# Reading the interface of a minibinder against a DUF4258 protein

The starting design is a helical minibinder of 85 residues that sits against the strands and nearby loops of its target, a DUF4258 domain-containing protein from Alphaproteobacteria.

Target sequence: MNGLNLSAHATTRMHQRGIRSEVVEALLTYGRCERSRGADVYFVDRRTRERVREEIGGKRFARIEKSLDAYLVVGEDGTLITAARSLRRFRRQ

Starting design: PGGEDLAAVVLDAQARADEVVKEKDAKKRAARFQEVLRDSAARLEGNDNYEMEVDIILNELANSTDDPGDVRALKETRREILAAQ

Predicted starting complex, target first:
């Protein structure tokens, strides 16, 4: 994980929700980051999704693309607070 | 009330959801989930990304339950919360 602080609790949530470390790394590397009070939220919108496909190639992209509707909430200290699949696509800018 | 850090509200909502899922009465459980969402939303009022933050809380609560009735109740409460904006 790209410098992310993961507790056993956060790791358990990723497992329970079927969110692989490969997806977390993609969200951190290519995702859009929205600053909220006390946290950063990482997610992939339509434009960013296309960039992920270009960067990692079609084969790797096909493996994770269904999971790219996930988001991360990361605390100011770099701790992963939660990772989950979104019921709704976050708004585009 | 209001303006609280998203991280703190998420962690609290997760802890409350862990207790709510133990409720066996479907109506009572759904109502308790709705209460958590309403309370969380009130704590986040005034934040710049309020709608996104409410949706994060809704997703955290929805991910803790297997009952579609709970999710429908949460979505109903989301509509009420955002309509009040």
């Amino acid at each position: 994980m790209n410098g992310l602080n993961l507790s056993a609790h956060a790791t358990t949530r990723m497992h329970q929700r079927g969110i692989r470390s490969e997806v977390v790394e993609a969200l951190l590397t290519y995702g859009r980051c929205e600053r909220s009070r006390g946290a950063d939220v990482y997610f992939v919108d339509r434009r960013t999704r296309e960039r992920v496909r270009e960067e990692i190639g079609g084969k790797r992209f096909a493996r994770i693309e269904k999971s790219l509707d996930a988001y991360l909430v990361v605390g100011e200290d770099g701790t992963l607070i939660t990772a989950a699949r979104s019921l709704r696509r976050f708004r585009r800018q | 009330p209001g303006g609280e850090d998203l991280a703190a509200v998420v962690l609290d909502a997760q802890a409350r959801a862990d207790e709510v899922v133990k409720e066996k009465d479907a109506k009572k459980r759904a109502a308790r989930f709705q209460e958590v969402l309403r309370d969380s939303a009130a704590r986040l009022e005034g934040n710049d990304n309020y709608e996104m933050e409410v949706d994060i809380i809704l997703n955290e609560l929805a991910n803790s339950t297997d009952d579609p009735g709970d999710v429908r109740a949460l979505k109903e409460t989301r509509r009420e919360i955002l309509a009040a904006q």

All structures and effects on binding here are computational predictions, not measurements.

Binder helix 3 lays Met52 and Ile56 across a hydrophobic patch formed by the target's Val41, Tyr71, Val73 and Phe90, with polar contacts on either side. Helix 1 covers target Ile81 and Thr82, while two binder loops meet target Arg37. Each mutant is built on the best design so far, called the reference, and compared with it.

## Glu60Phe

Glu60Phe is predicted to underperform the reference. On helix 3, the glutamate forms a salt bridge with target Arg17 and hydrogen bonds with target Tyr71 and Thr82. Phenylalanine manages only a backbone hydrogen bond to that tyrosine, probably a poor trade for a carboxylate serving three polar partners.

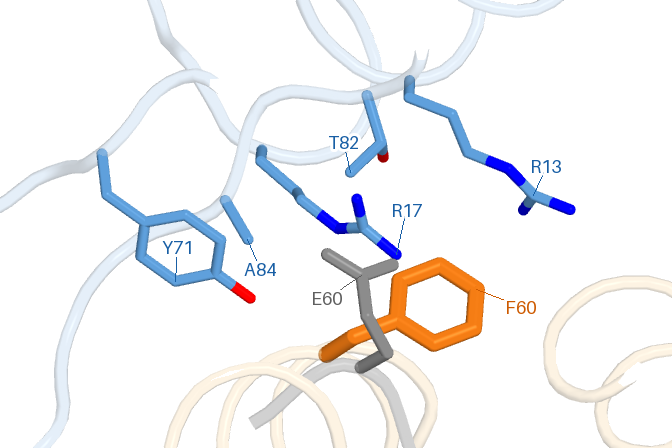
Glu60Phe near target Arg17, Tyr71 and Thr82, with the old side chain gray, the new one orange and target residues blue. Throughout, dashed lines are the polar contacts of just the one model drawn; a bond that most other predictions lack is treated as absent in the text.

## Glu53Ser and Ile56Tyr

Modelling places Glu53Ser with Ile56Tyr far below the reference. Originally, Glu53 hydrogen-bonds to target Ser36 and Ile56 fills the hydrophobic patch. The mutant cannot be placed reliably on the target, so there are no new contacts to interpret, and this pair alone cannot tell us which helix 3 swap is responsible.

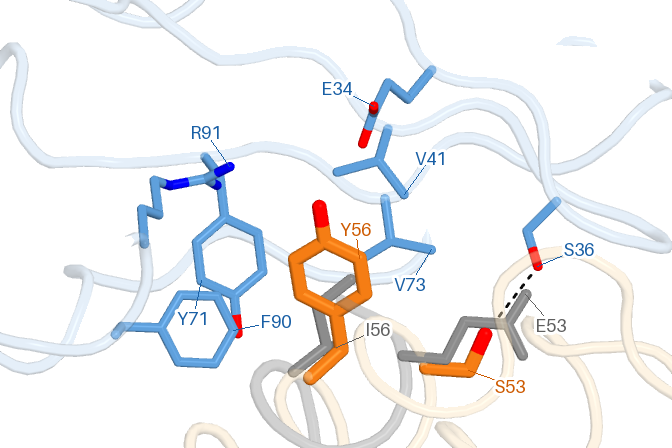
Glu53Ser and Ile56Tyr, with target residues including Ser36, Val41, Tyr71, Val73 and Phe90.

## Ala7Val and Met52Val

Ala7Val with Met52Val gives a worse predicted binder. On helix 1, position 7 touches target Ile81 either way. Met52 spans target Glu34, Val41 and Phe90, whereas the shorter valine reaches only the last. Binder Val10 also loses its packing. Lost reach and a displaced helix 1 are both plausible causes.

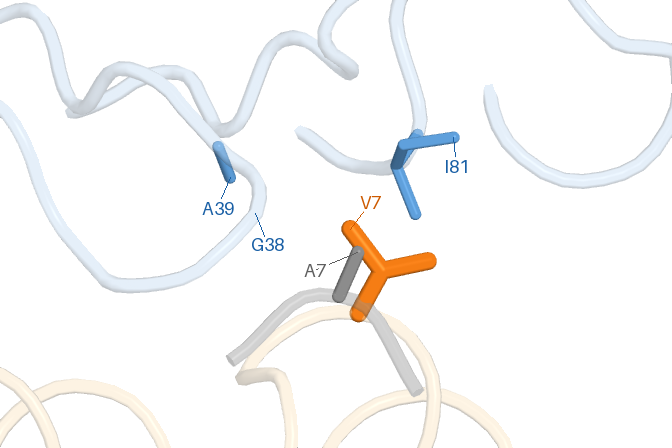
Ala7Val beside target Gly38, Ala39 and Ile81.

## Asp5Leu

Asp5Leu is predicted to outperform the reference and is carried forward. The aspartate, in the N-terminal loop, rests against target Arg37 and Gly38, which leucine only grazes. Hydrogen bonds to that arginine rearrange: the binder's Glu4 and Leu44 backbones gain them, while Gly3 and Asn47 lose theirs. The benefit may come from this resettling, since the leucine's own contacts do not explain it.

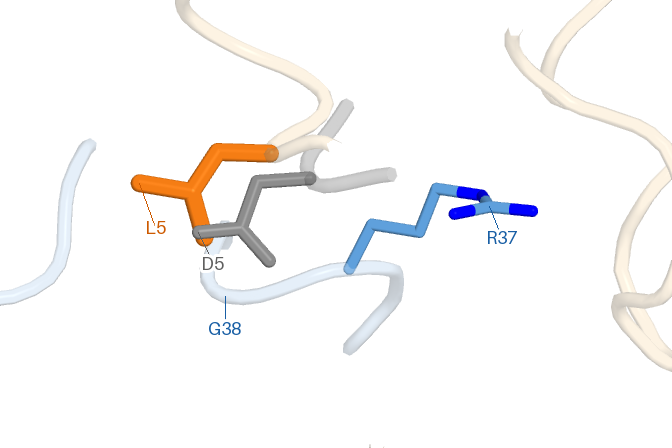
Asp5Leu beside target Arg37 and Gly38.

## Leu6Val

The calculation puts Leu6Val level with the reference, so leucine stays. At the start of helix 1, Leu6 touches target Ala39 and shares a backbone-to-backbone hydrogen bond with target Arg37. Valine makes only glancing contact, but binder Gly3 and Asn47 regain their bonds to the arginine as others drop away, which may compensate.

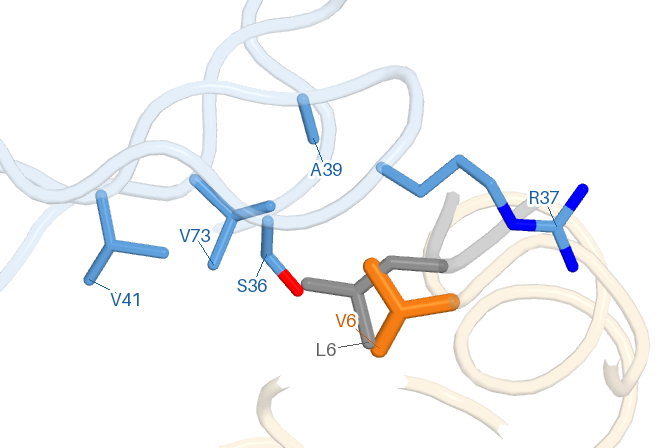
Leu6Val with target Ser36, Arg37, Ala39, Val41 and Val73.

## Ile56Tyr

Ile56Tyr alone makes a far worse predicted binder. Isoleucine contacts target Val41, Tyr71, Val73 and Phe90, and tyrosine keeps only the first two despite being larger. A compact, branched aliphatic side chain seems to suit this patch better than a long ring with a polar tip. This swap could be enough to account for the earlier result with Glu53Ser.

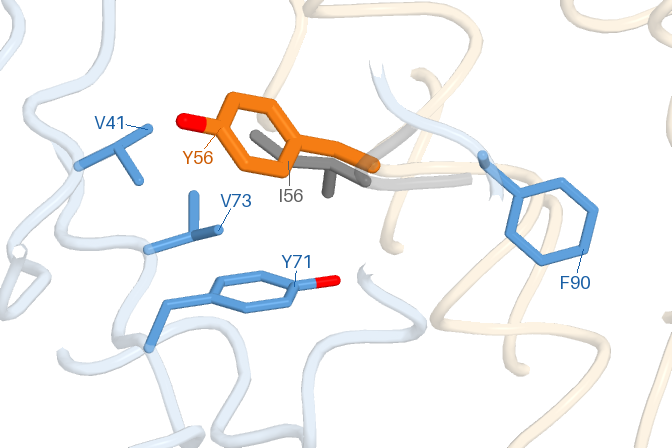
Ile56Tyr among target Val41, Tyr71, Val73 and Phe90.

## Glu53Trp

Glu53Trp is expected to underperform the reference by a wide margin. In the reference, Glu53 hydrogen-bonds to target Ser36 and forms a salt bridge with target Arg37. Tryptophan leans on target Ser36 and Val41 but supplies neither polar interaction, and several backbone bonds to the arginine disappear. Added bulk apparently cannot replace that network.

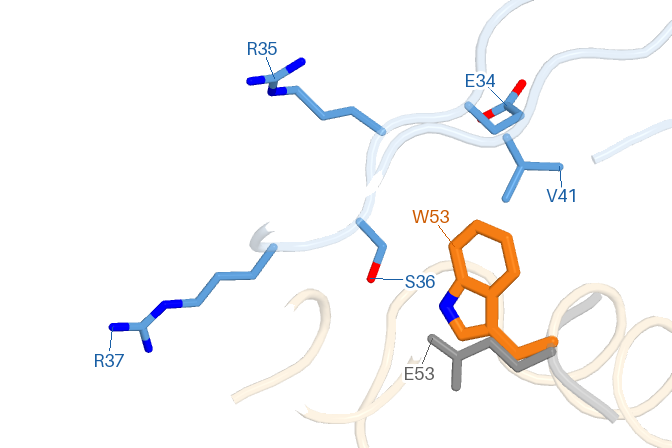
Glu53Trp with target Glu34, Arg35, Ser36, Arg37 and Val41.

## Asn59Phe

Modelling ranks Asn59Phe below the reference. This helix 3 asparagine lies against target Tyr71 and Ser86 and hydrogen-bonds to the backbone of target Leu87. Phenylalanine spreads further, onto target Arg88 and Phe90, but loses the bond. An exposed backbone group needs a polar partner, which may matter more here than extra packing.

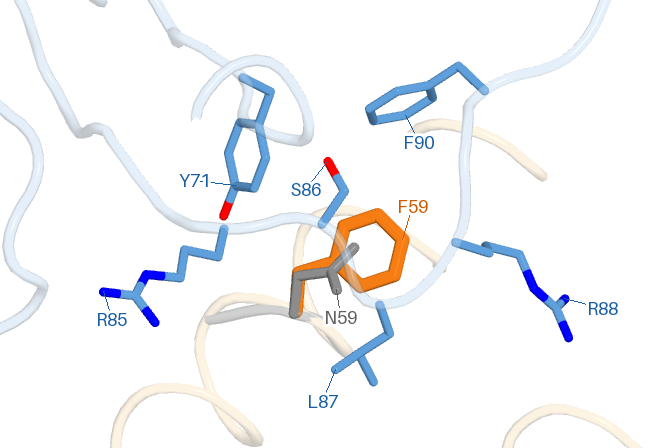
Asn59Phe near target Tyr71, Ser86, Leu87, Arg88 and Phe90.

## Leu6Phe

Leu6Phe brings no real change in predicted binding and is not kept. The backbone bond to target Arg37 survives, while side-chain packing moves from target Ala39 to target Ser36 and Val73. Together with the valine mutant, this suggests that position 6 accepts hydrophobic residues of several sizes.

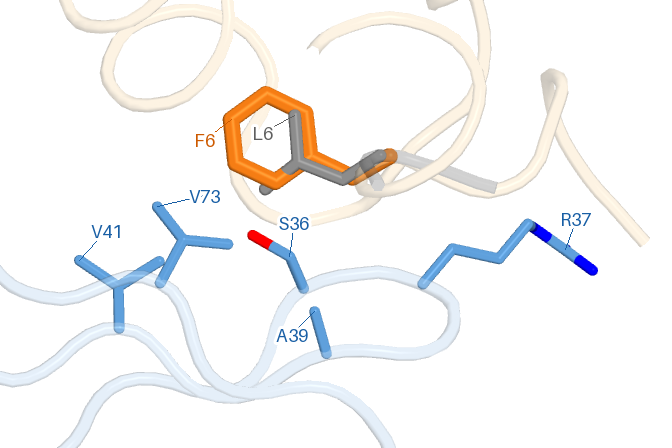
Leu6Phe with target Ser36, Arg37, Ala39, Val41 and Val73.

## Arg43Ala

Arg43Ala is predicted to fall far short of the reference. Both residues at this helix 2 position only brush target Arg37, so direct contact does not explain the drop. Elsewhere, binder Leu6 loses its backbone bond to that arginine, and binder Gln14 loses its bond to target Thr82. Arg43 may help hold the binder in shape.

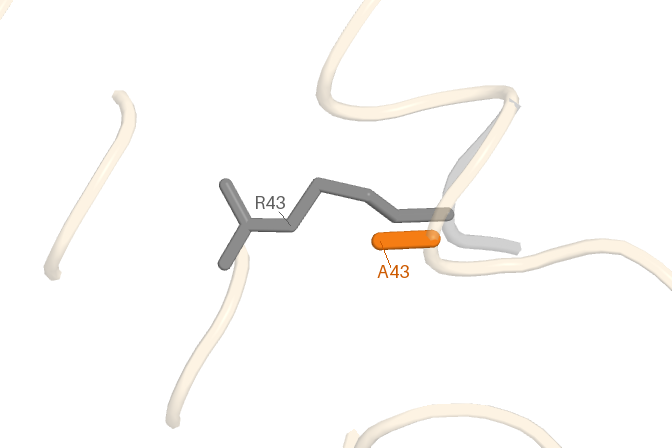
Arg43Ala, with no target residue near enough to be drawn.

## Ala7Leu

The calculation places Ala7Leu far below the reference. Leucine touches target Ile81 just as alanine does, but its binder neighbour Leu6 loses both the bond to target Arg37 and the contact with target Ala39. A larger residue may wedge helix 1 away, which would also fit the earlier mutant containing Ala7Val.

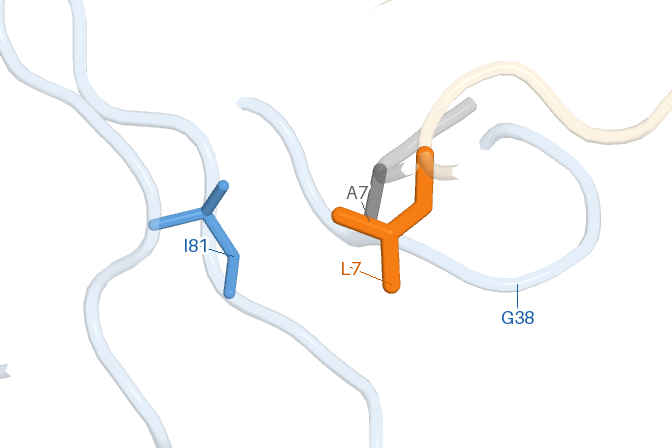
Ala7Leu beside target Gly38 and Ile81.

## Asn59Met and Arg78Trp

Asn59Met with Arg78Trp yields a weaker modelled binder. Methionine still touches target Tyr71 and Ser86 but gives up the bond to the target's Leu87 backbone. On helix 4, Arg78 sits near the like charge of target Arg88, while tryptophan rests on target Arg91 instead. Any relief from repulsion seems insufficient. The lost bond echoes Asn59Phe, though the two swaps cannot be separated.

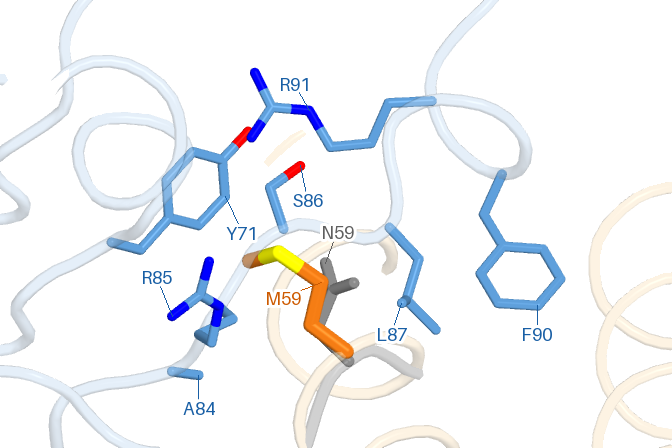
Asn59Met near target Tyr71, Ser86, Leu87 and Phe90.

## Glu53Gln

Glu53Gln is computed to underperform the reference. Glutamine has nearly the same shape as glutamate but no charge, and it hardly engages target Ser36 and Arg37, losing both the hydrogen bond and the salt bridge. Alongside the tryptophan mutant, this points to the carboxylate as the useful feature at position 53.

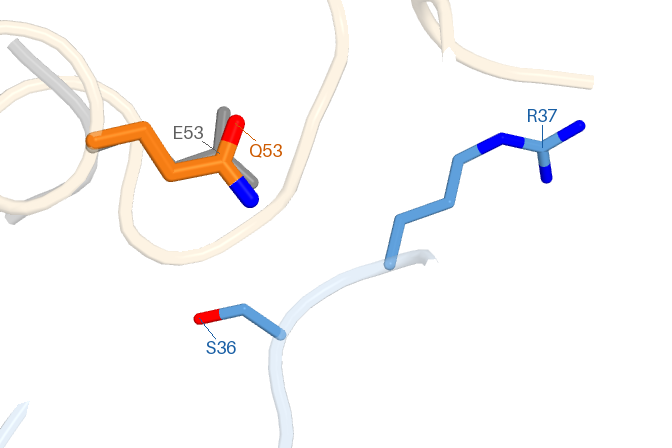
Glu53Gln beside target Ser36 and Arg37.

## Phe33Met and Asp66Ser

Modelling puts Phe33Met with Asp66Ser above the reference, and both swaps are carried forward. Neither position 33 on helix 2 nor position 66 in a loop holds a lasting contact with the target, before or after. Hydrogen bonding to target Tyr71 passes from binder Ile56 and Glu60 to Asn59. A subtle adjustment of the fold is possible, but the contacts give no clear explanation and neither swap can take the credit alone.

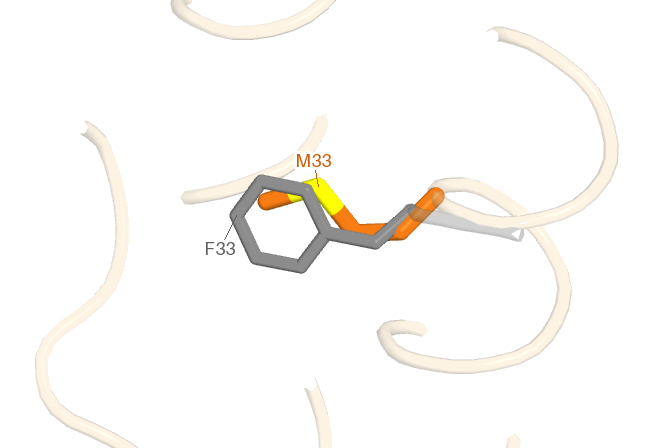
Phe33Met, with no target residue close enough to appear.

## Glu51Trp

Glu51Trp makes a much worse predicted binder. This helix 3 glutamate pairs with target Arg91 in the starting design but has no stable partner in the current reference. Tryptophan reaches target Gln93, while binder Val10 loses target Ile81 and binder Asn59 loses its bond to target Tyr71. Removing an acid near an arginine-rich tail may hurt, although the size of the drop is not obvious from the contacts.

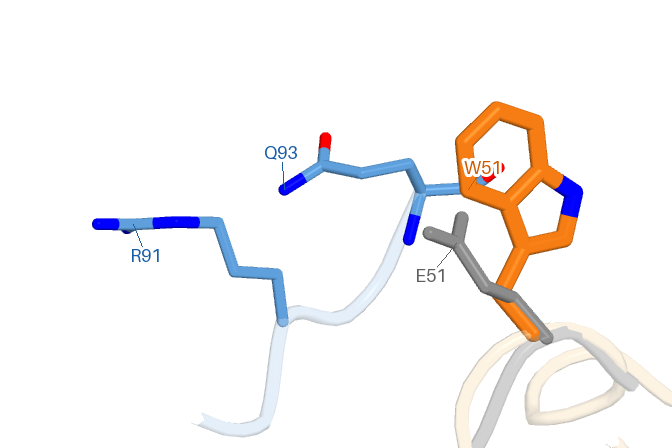
Glu51Trp near target Arg91 and Gln93.

## Leu6Trp and Asp18Leu

Leu6Trp with Asp18Leu is predicted to trail the reference badly. Tryptophan contacts more of the target than Leu6 does, including its Ser36, Val41 and Val73, but binder Ala7 and Val10 lose packing. Further along helix 1, Asp18 forms a salt bridge with target Arg13 in the reference, and leucine there finds no partner. Crowding, the lost charge pair or both could be responsible.

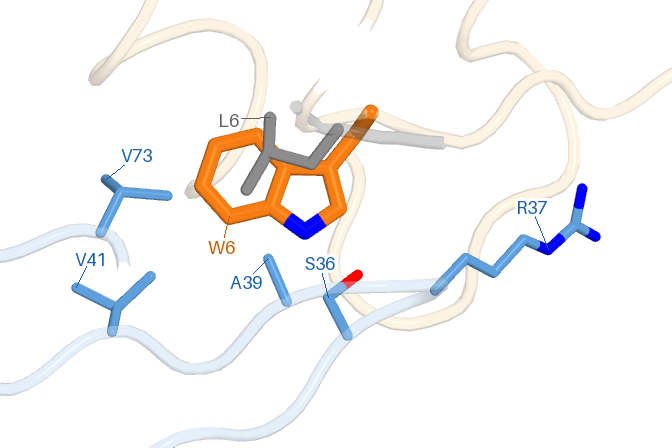
Leu6Trp among target Ser36, Arg37, Ala39, Val41 and Val73.

## Ala62Trp

The calculation leaves Ala62Trp about level with the reference, so alanine stays. From helix 3, alanine touches target Leu87, and tryptophan extends this to target Arg85 and Ser86. There appears to be room for a large ring here, but little reward for covering more surface.

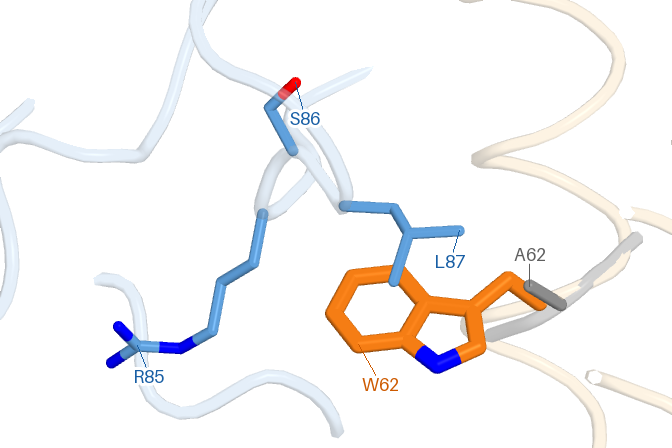
Ala62Trp beside target Arg85, Ser86 and Leu87.

## Ser64Asp

Ser64Asp gives a better predicted binder and is kept. The helix 3 serine has no persistent target contact, whereas aspartate forms a salt bridge with target Arg17, joining binder Glu60. Packing nearby shifts toward target Ala84 and away from target Ser86 and Leu87. An arginine can engage more than one carboxylate, so the new charge pair is the likeliest source of the gain.

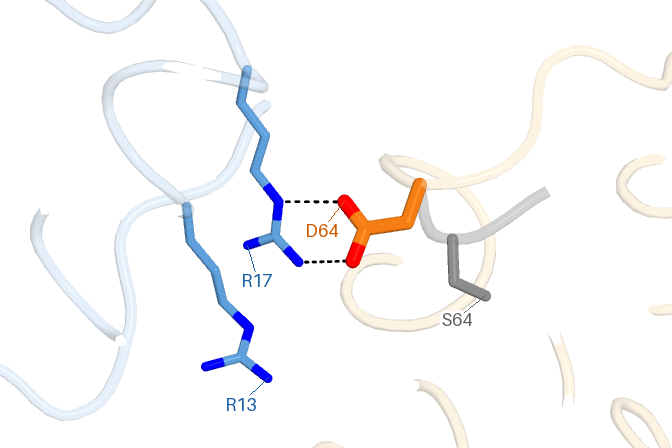
Ser64Asp near target Arg13 and Arg17.

## The design with Asp5Leu, Phe33Met, Ser64Asp and Asp66Ser

The best design overall carries these four swaps. It is predicted to bind far better than the starting design, and its interface is modelled with confidence.

Final design: PGGELLAAVVLDAQARADEVVKEKDAKKRAARMQEVLRDSAARLEGNDNYEMEVDIILNELANDTSDPGDVRALKETRREILAAQ

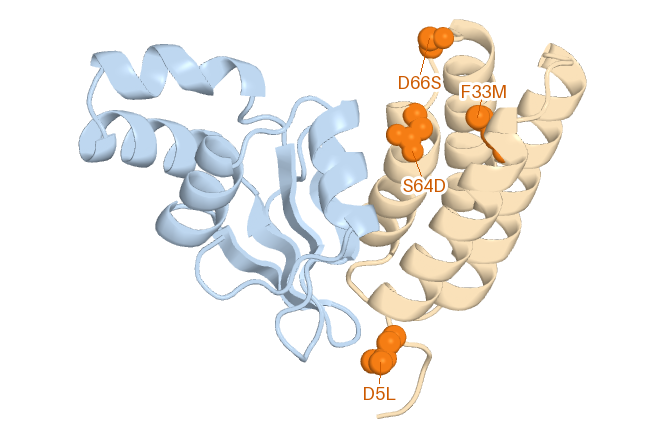
The whole final complex, with the target pale blue, the binder pale orange and the side chains that differ from the start as orange spheres.

## What this target wants from a binder

The predictions favor a compact hydrophobic centre flanked by acids that meet the target's arginines. On binder helix 3, that means Ile56 and probably the long Met52 over the hydrophobic patch, Glu53 facing target Ser36 and Arg37, and Glu60 with Asp64 at target Arg17. Binder position 59 does best with asparagine, which can hydrogen-bond to the target backbone.

On helix 1, the models prefer a small Ala7 beside Val10 and Leu11 over target Ile81, and the best design retains Asp18 against target Arg13. Binder position 6 tolerates valine or phenylalanine, and position 62 tolerates tryptophan, all without gain. Binder residues with little direct contact also count: the predictions favor Leu5, the Met33 and Ser66 pair, and keeping Arg43 and Glu51.

The swaps to avoid, on these predictions, are aromatics in place of the polar residues at binder positions 51, 53, 59 and 60, a neutral residue at 53, tyrosine at 56 and extra bulk at 7. Touching more of this target does not by itself improve predicted binding, especially when it costs a salt bridge or a well-placed hydrogen bond.